Editing a nanobody against Lsr2

The target is Lsr2 protein from Micromonosporaceae, possibly a single domain of it: MTARKPHRAVMAELLLLAAPTAIRVHSDGSSMAFTFATVAELRAWLDAAGLNAPDLLAAERERTDHEGRPVRSMNAYPTWHGWEIYADAVEPVDVSPLDSSTVTALTGLAVA

The starting binder is a nanobody of 126 residues: EVQLVESGGGLVQPGGSLRLSCAASGRTLSLYFMAWYRQAPGKGRELVAGITRGGRTDYADSVKGRFTISRDNAKNTLYLQMNSLRPEDTAVYYCVASRFQPFDLEELDEDEVDYWGQGTLVTVSS

Computed backbone of the complex, before any changes:
């Protein structure tokens, strides 16, 4: 319990392993939050830090943001160096023009 | 899949105590952020207390010092001990579970709640 690393040492190790876009320390000193630009970067950090234990809680989903745009997000909550970590990534989902065939074909019109 | 069943609600006099229980099935509670919401008549739902996967607890200002959230992983059960009850605590209380854990309690979006119980009524009246 009392043997956790100082938060500055944890941040230094994080920056050696990854490129987070934000780091926060909770105002009561209980936990840290790491934000990543992409799900892939979050996963890469988990791998590099050895945090893919079987009991890791992580959730990945596709959802819409407040403006109705599709996003892919991931949240993970590992314990690292004695800290409760809140790791998150939210990235836009690229909609390829080739994936959007004729929208009217979805309602039962025959395509000749 | 998680099923949540609340119990322990009832009628109590002001200043009294109640202990709410929430039995979970399907998966262990230690995998989830757990919380209690309440909805008073004619009001929106409000988050009352939460417990993180690591055991950190947090409370709405209106209940701090009177309510205690806890869980028993061996029984897969979440509890809310409510002491010094007031008429304004009258509400339907809901047990919730989420894979998403808020950094601050206010940051939990109801859309991020994965499972809701059906609720248990607490009435505080003389």
């Amino acid at each position: 319990m009392t043997a956790r690393k100082p938060h500055r040492a944890v941040m230094a190790e994080l920056l050696l392993l990854a490129a987070p876009t934000a780091i926060r320390v909770h105002s009561d000193g209980s936990s840290m939050a790491f934000t990543f630009a992409t799900v892939a970067e979050l996963r890469a950090w988990l791998d590099a830090a050895g945090l893919n234990a079987p009991d890791l809680l992580a959730a990945e989903r596709e959802r819409t943001d407040h403006e109705g745009r599709p996003v892919r997000s991931m949240n993970a909550y590992p314990t690292w160096h004695g800290w409760e970590i809140y790791a998150d990534a939210v990235e836009p989902v690229d909609v390829s023009p080739l994936d959007s065939s004729t929208v009217t074909a979805l309602t039962g019109l025959a395509v000749a | 899949e998680v099923q949540l069943v609340e119990s322990g609600g009832g009628l109590v006099q002001p200043g009294g105590s109640l202990r709410l229980s929430c039995a979970a099935s399907g998966r262990t509670l230690s995998l989830y952020f757990m919380a209690w919401y309440r909805q008073a008549p004619g009001k929106g739902r409000e988050l009352v207390a939460g417990i993180t996967r690591g055991g950190r607890t947090d409370y709405a200002d209106s209940v701090k010092g009177r309510f205690t959230i806890s869980r028993d992983n061996a029984k897969n059960t979440l509890y809310l001990q409510m002491n010094s009850l007031r008429p304004e605590d009258t509400a339907v209380y809901y047990c919730v579970a989420s894979r998403f854990q808020p950094f601050d309690l206010e940051e939990l979006d109801e859309d991020e709640v994965d499972y809701w119980g059906q609720g248990t009524l607490v009435t505080v009246s003389s």

The target site combines strand residues, including Arg24, Ala33, Arg61, Asn75 and Tyr86, with loop residues such as His26, Asp28, Leu57 and Tyr77. The nanobody faces it with its binding loops, CDR1, CDR2 and CDR3, and is numbered sequentially, without an antibody scheme. All structures and binding effects here are computed estimates, with no experiment behind them. Each variant edits the running best, which at first is the starting nanobody.

What follows from changing leucine 31 to serine and aspartate 111 to glutamate? The original residues only graze target Leu57 and Arg61, respectively. Predicted affinity is about the same, and the edits are not kept. Ser31 has no stable contact, Glu111 brushes target Arg61 and Thr64, and binder Arg99 loses its contact with target Ala59. These contacts probably contribute little.

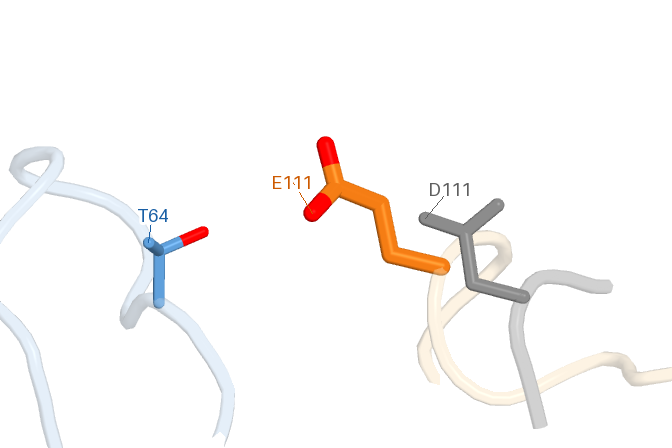
Aspartate 111 to glutamate beside target Thr64, with the old side chain in gray, the new one in orange and the target in blue. Each close-up shows one of several predicted models, with close polar atoms joined by dashes; the text goes by what most predictions agree on, which may be fewer bonds.

How does the binder fare with glutamine 101 to valine and phenylalanine 103 to methionine, both in CDR3? Gln101 lies against target Tyr77 and Tyr86, with a backbone hydrogen bond to the first and another hydrogen bond to the second. Phe103 nestles among target Arg24, Val25, His26, Ser31, Met32, Ala33 and Tyr86, with a backbone hydrogen bond to His26. The variant is a poorer predicted binder. It cannot be placed reliably on the target, but losing both a polar amide and a broad ring is a plausible cause.

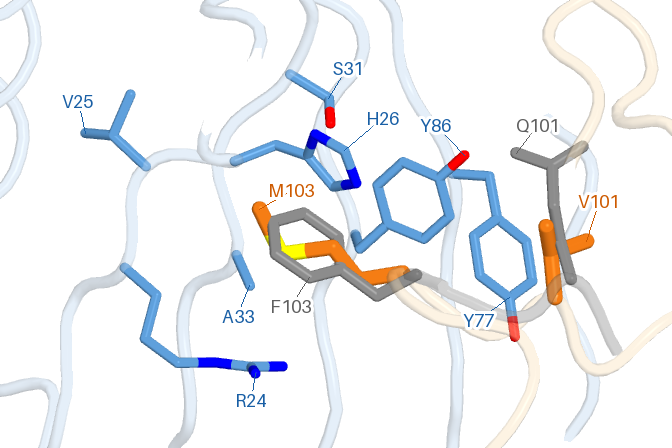
Glutamine 101 to valine and phenylalanine 103 to methionine, with target residues including His26, Tyr77 and Tyr86.

What if phenylalanine 103 to methionine comes with arginine 53 to tyrosine? Phe103 occupies the pocket just described, while Arg53 in CDR2 rests against target Leu57 and Tyr77. Predicted affinity is lower, and the binding geometry is uncertain. Flexible methionine may fill the pocket less well than a ring, though neither variant containing it isolates that edit.

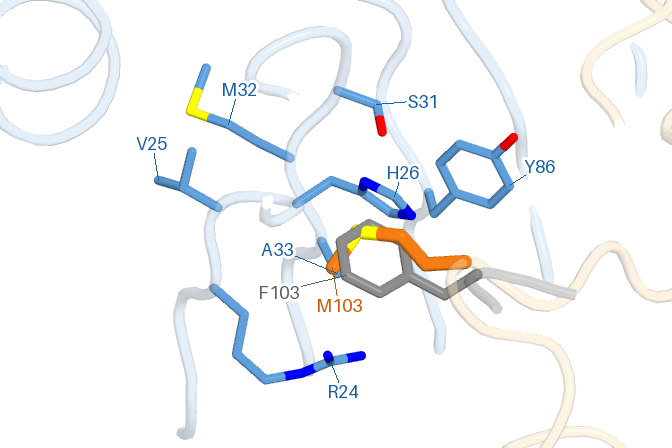
Phenylalanine 103 to methionine among target residues including Val25, Met32 and Tyr86.

What is the effect of leucine 31 to histidine with arginine 56 to leucine? Leu31 in CDR1 skims target Leu57, and Arg56 in CDR2 hydrogen-bonds to target Tyr86. The pair is predicted to weaken binding. The new contacts are unclear, but a leucine side chain cannot form that hydrogen bond, which may be part of the cost.

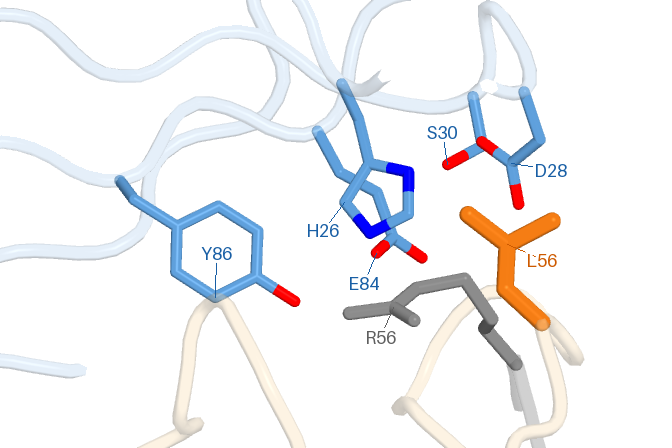
Arginine 56 to leucine near target His26, Asp28, Ser30, Glu84 and Tyr86.

How do proline 102 to asparagine and phenylalanine 103 to tyrosine affect the design? Pro102 lightly meets target Tyr86, next to Phe103 in its pocket. The modelled interaction gets weaker, with no dependable arrangement of the complex. Removing proline could loosen CDR3, or the added hydroxyl could be hard to bury.

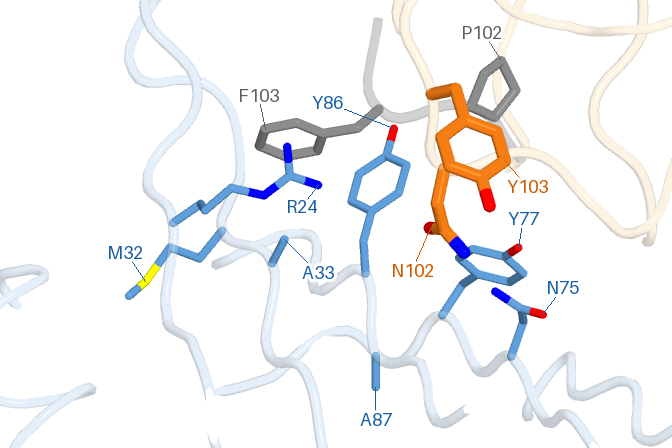
Proline 102 to asparagine and phenylalanine 103 to tyrosine, overlaid on the earlier pose near target Arg24, Met32, Tyr77 and Tyr86.

What does arginine 53 to phenylalanine do by itself? Arg53 lies along target Leu57 and Tyr77. This variant is expected to be a weaker binder. Its position on the target is too uncertain for contacts to explain why the edit costs something in this sequence.

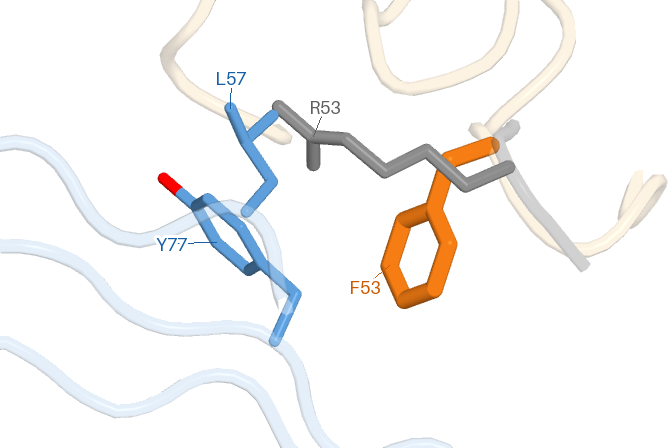
Arginine 53 to phenylalanine beside target Leu57 and Tyr77.

What comes of arginine 53 to serine together with phenylalanine 100 to tyrosine? Arg53 contacts target Leu57 and Tyr77, while Phe100 in CDR3 covers target Ala59, Arg61 and Asn75. Predicted affinity is essentially unchanged, so the running best stays. Tyr100 keeps those contacts and adds a hydrogen bond to target Arg61, which also gains a salt bridge from binder Glu112. However, Ser53 has no lasting partner, and binder Phe103 loses its backbone bond to target His26. The gains and losses may cancel.

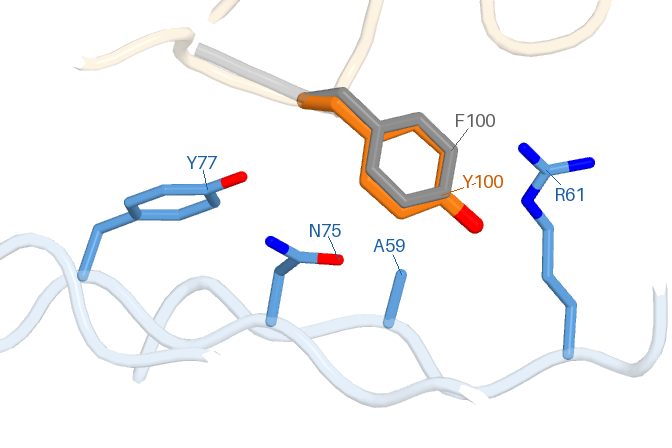
Phenylalanine 100 to tyrosine with target Ala59, Arg61, Asn75 and Tyr77.

Where do arginine 56 to tyrosine and glutamate 107 to asparagine lead? Arg56 hydrogen-bonds to target Tyr86, and Glu107 in CDR3 just reaches target Arg24. The result is a poorer predicted binder whose contacts cannot be trusted. Both edits remove a charge near an opposite one on the target, where Asp28 and Glu84 lie close to binder position 56, so lost attraction is one possible reason.

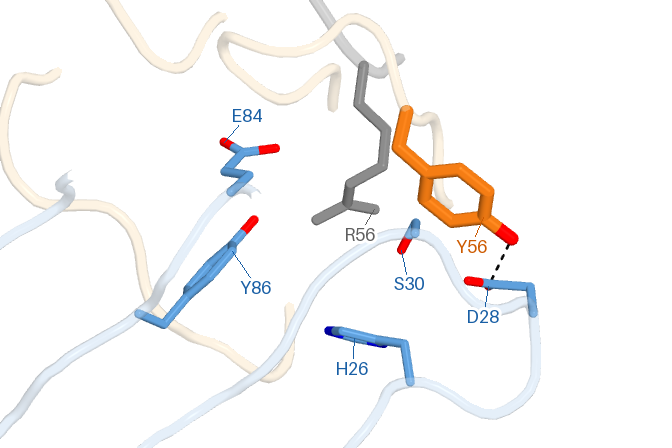
Arginine 56 to tyrosine near target His26, Asp28, Ser30, Glu84 and Tyr86.

What happens when arginine 53 to serine is paired with proline 102 to leucine? Arg53 leans on target Leu57 and Tyr77, and Pro102 grazes target Tyr86. Predicted affinity is lower, and no clear binding mode emerges. Ser53 appeared earlier without a net penalty, which casts suspicion on losing the proline, although Tyr100 may have compensated there.

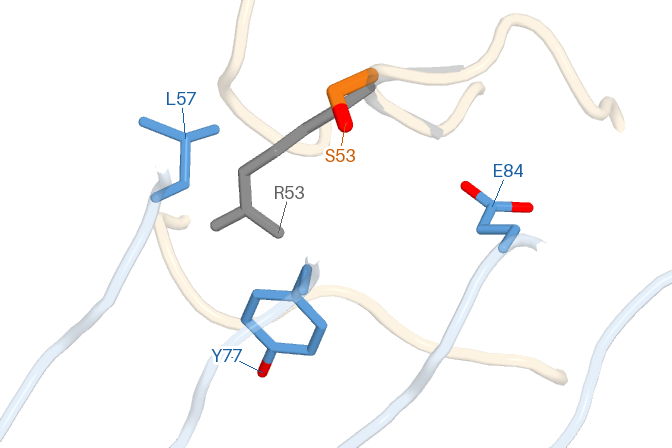
Arginine 53 to serine, overlaid on the earlier pose beside target Leu57, Tyr77 and Glu84.

How does the design respond to serine 30 to threonine and phenylalanine 103 to glutamate? Binder Ser30 has no regular target contact, whereas Phe103 sits in the pocket around target Val25, Met32 and Ala33. The edits are predicted to weaken binding. The geometry is unresolved, but burying a carboxylate in place of a nonpolar ring would probably be costly.

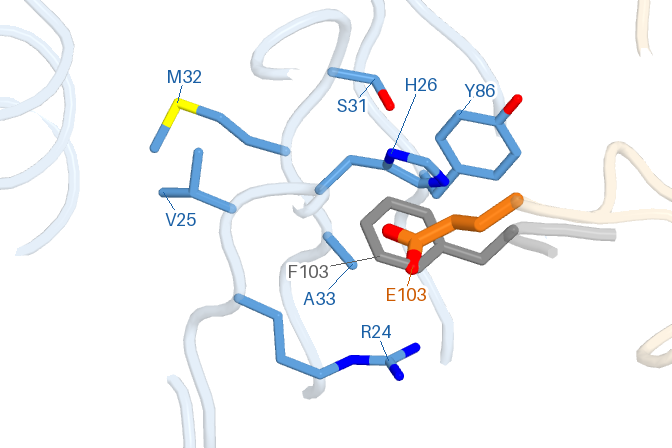
Phenylalanine 103 to glutamate, overlaid on the earlier pose among target residues including Arg24, Met32 and Tyr86.

What about arginine 56 to lysine and arginine 99 to lysine? Arg56 hydrogen-bonds to target Tyr86, and Arg99 in CDR3 touches target Ala59. Predicted binding stays roughly level, and neither edit is adopted. Keeping the positive charges may be enough, but the variant's placement is unreliable, so that reading is tentative.

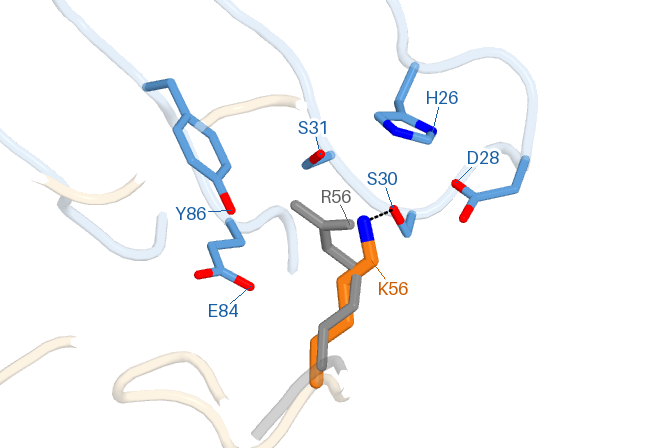
Arginine 56 to lysine near target residues including Asp28, Glu84 and Tyr86.

What results from phenylalanine 100 to isoleucine with glutamate 112 to aspartate, both in CDR3? Phe100 lies over target Ala59, Arg61 and Asn75, while Glu112 only brushes Arg61. The modelled interaction gets stronger, and this variant becomes the running best. Ile100 retains contact with target Arg61 and Asn75, and Asp112 forms a salt bridge with Arg61. The smaller hydrophobic group and shorter acid may fit together well around that arginine, though their contributions cannot be separated.

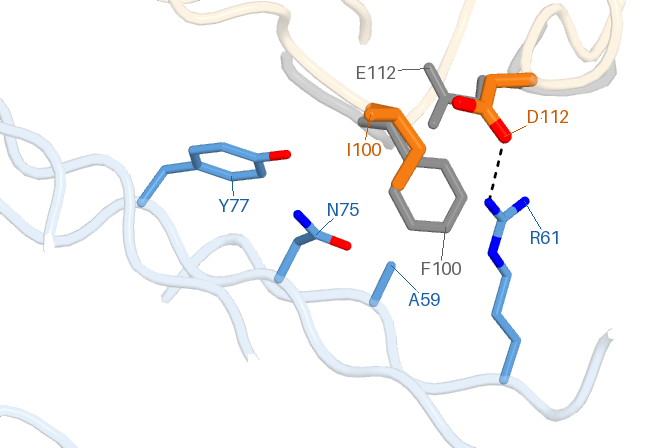
Phenylalanine 100 to isoleucine and glutamate 112 to aspartate, with target Ala59, Arg61, Asn75 and Tyr77.

How does a variant with threonine 52 to glutamate and aspartate 112 to tyrosine compare? Thr52 in CDR2 makes glancing contact with target Glu84 and Tyr86, and Asp112 pairs with target Arg61. It is expected to be a weaker binder. Without a trustworthy structure, chemistry suggests two causes: tyrosine cannot keep the salt bridge, and Glu52 may repel target Glu84.

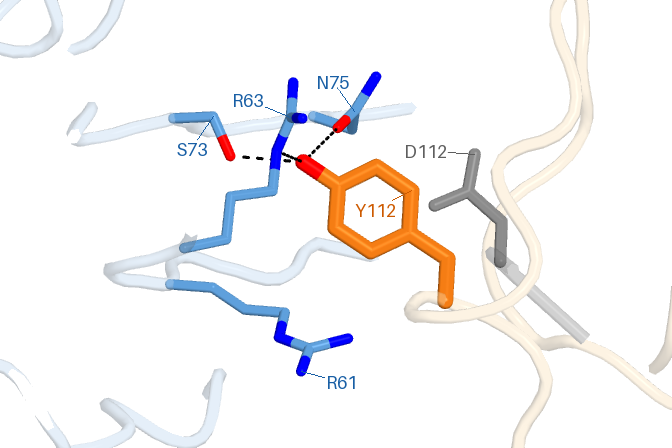
Aspartate 112 to tyrosine near target Arg61, Arg63, Ser73 and Asn75.

What does aspartate 104 to leucine do alone? Asp104 in CDR3 hydrogen-bonds to target His26. Predicted affinity is much higher, and Leu104 joins Ile100 and Asp112 in the running best. The leucine only skims target Arg24 and His26, and binder Phe103 loses its backbone bond to His26. Meanwhile, binder Arg56 gains a hydrogen bond to target His26 and a salt bridge with target Asp28. The benefit therefore seems largely indirect: removing the binder's acid may free Arg56 to engage this target loop.

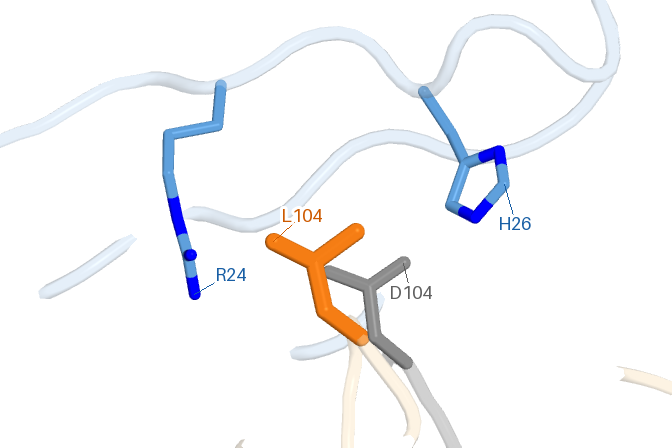
Aspartate 104 to leucine beside target Arg24 and His26.

What follows from arginine 53 to valine and phenylalanine 103 to serine? In the running best, Arg53 rests on target Tyr77, and Phe103 contacts target Arg24, His26, Ser31, Met32, Ala33 and Tyr86. The variant is a far poorer predicted binder, with no well-defined placement. Serine would probably leave much of the pocket empty, although Val53 may share the blame.

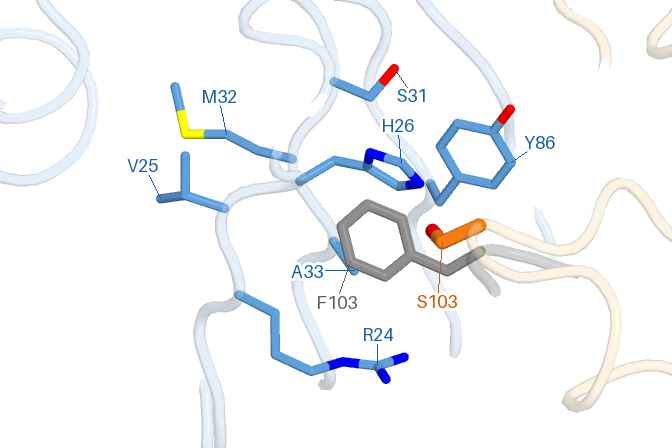
Phenylalanine 103 to serine, overlaid on the earlier pose among target residues including His26, Met32 and Tyr86.

How do isoleucine 100 to proline and glutamine 101 to phenylalanine play out? Ile100 now touches target Asn75, while Gln101 lies against target Tyr77 and Tyr86 with a backbone hydrogen bond to Tyr77. The modelled interaction gets much weaker. Pro100 meets target Arg61 instead, and Phe101 preserves the glutamine's contacts, so the contacts hardly explain so large a drop. Proline may strain the loop, or the ring may suit this spot less well than an amide.

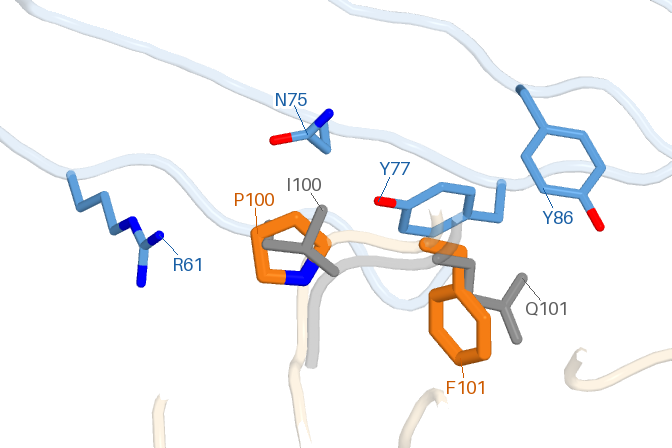
Isoleucine 100 to proline and glutamine 101 to phenylalanine, with target Arg61, Asn75, Tyr77 and Tyr86.

What is the outcome of arginine 99 to tyrosine plus phenylalanine 103 to tyrosine? Arg99 now just reaches target Tyr77, and Phe103 remains in its pocket. Predicted affinity is far lower, and the new contacts are uncertain. Both variants with Tyr103 lose ground, suggesting that the pocket disfavors the hydroxyl, though each carries a second edit.

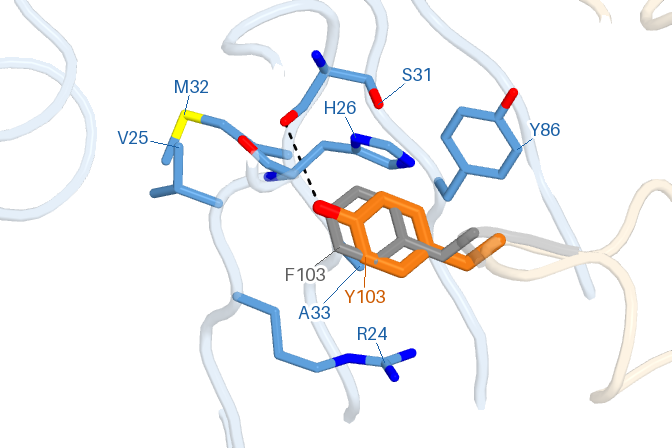
Phenylalanine 103 to tyrosine among target residues including Val25, Ala33 and Tyr86.

What happens with glutamate 107 to tryptophan? In the running best, Glu107 forms a salt bridge with target Arg24. The edit is predicted to weaken binding. Trp107 lies against that arginine, and binder Asp112 gains a salt bridge with target Arg63, but these apparently do not repay the lost charge pair.

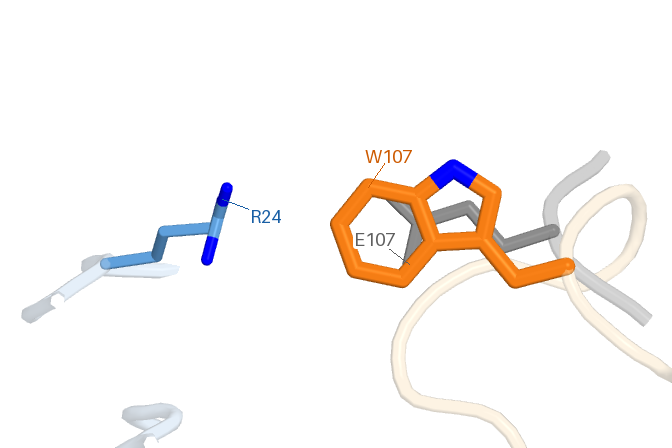
Glutamate 107 to tryptophan beside target Arg24.

What do leucine 31 to threonine and arginine 53 to phenylalanine do together? Leu31 has no consistent target contact at this stage, and Arg53 rests on target Tyr77. The pair is predicted to strengthen binding, and both edits are kept. Thr31 contacts target Leu57, while Phe53 spans Leu57 and Tyr77, plausibly covering this hydrophobic patch more fully. Phe53 alone lowered predicted affinity in the starting nanobody, so its value seems to depend on Thr31, the intervening CDR3 edits, or both.

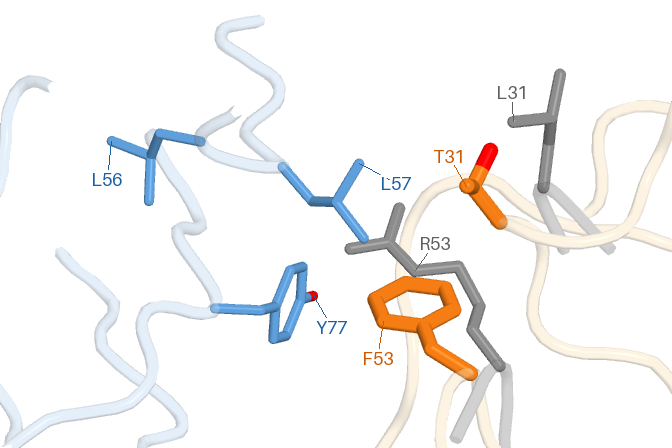
Leucine 31 to threonine and arginine 53 to phenylalanine, with target Leu56, Leu57 and Tyr77.

The overall best design carries Thr31, Phe53, Ile100, Leu104 and Asp112. It is expected to be a much stronger binder than the start, with moderate confidence in its modelled interface.

Its sequence is: EVQLVESGGGLVQPGGSLRLSCAASGRTLSTYFMAWYRQAPGKGRELVAGITFGGRTDYADSVKGRFTISRDNAKNTLYLQMNSLRPEDTAVYYCVASRIQPFLLEELDEDDVDYWGQGTLVTVSS

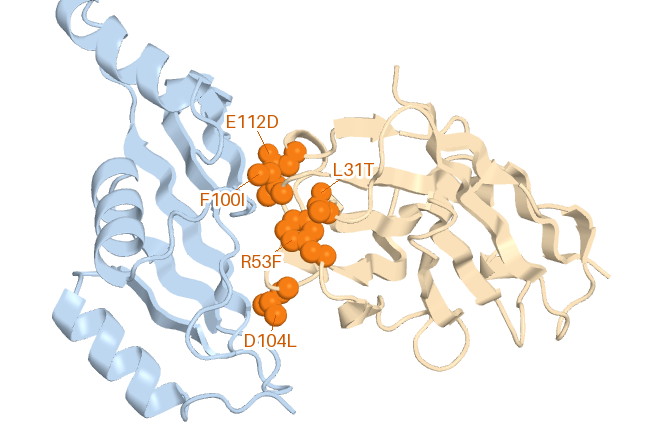
The whole final complex, with the target in pale blue, the binder in pale orange and the side chains that differ from the start as orange spheres.

For this target, the predictions favor a CDR3 that sets Phe103 into the pocket around target Val25, Met32, Ala33 and Tyr86, with Gln101 hydrogen-bonding to target Tyr77 and Tyr86. Every variant replacing binder Gln101, Pro102 or Phe103 is a poorer predicted binder, though always with another edit present. At binder position 104, leucine is strongly preferred to aspartate.

Around that core, the predictions favor acids facing the target's arginines: Glu107 at target Arg24, and Asp112 and Asp114 at target Arg61, with hydrophobic Ile100 alongside. Binder position 56 appears to suit a positive hydrogen-bond donor, and its arginine ends up bonded to target Ser30 and Tyr86. With this CDR3, binder Thr31 and Phe53 together suit the target's Leu57 and Tyr77 patch. The modelled results argue against giving up the plain phenyl ring at binder position 103, trading the acids at 107 or 112 for aromatic bulk, and assuming that an edit behaves the same way in every sequence.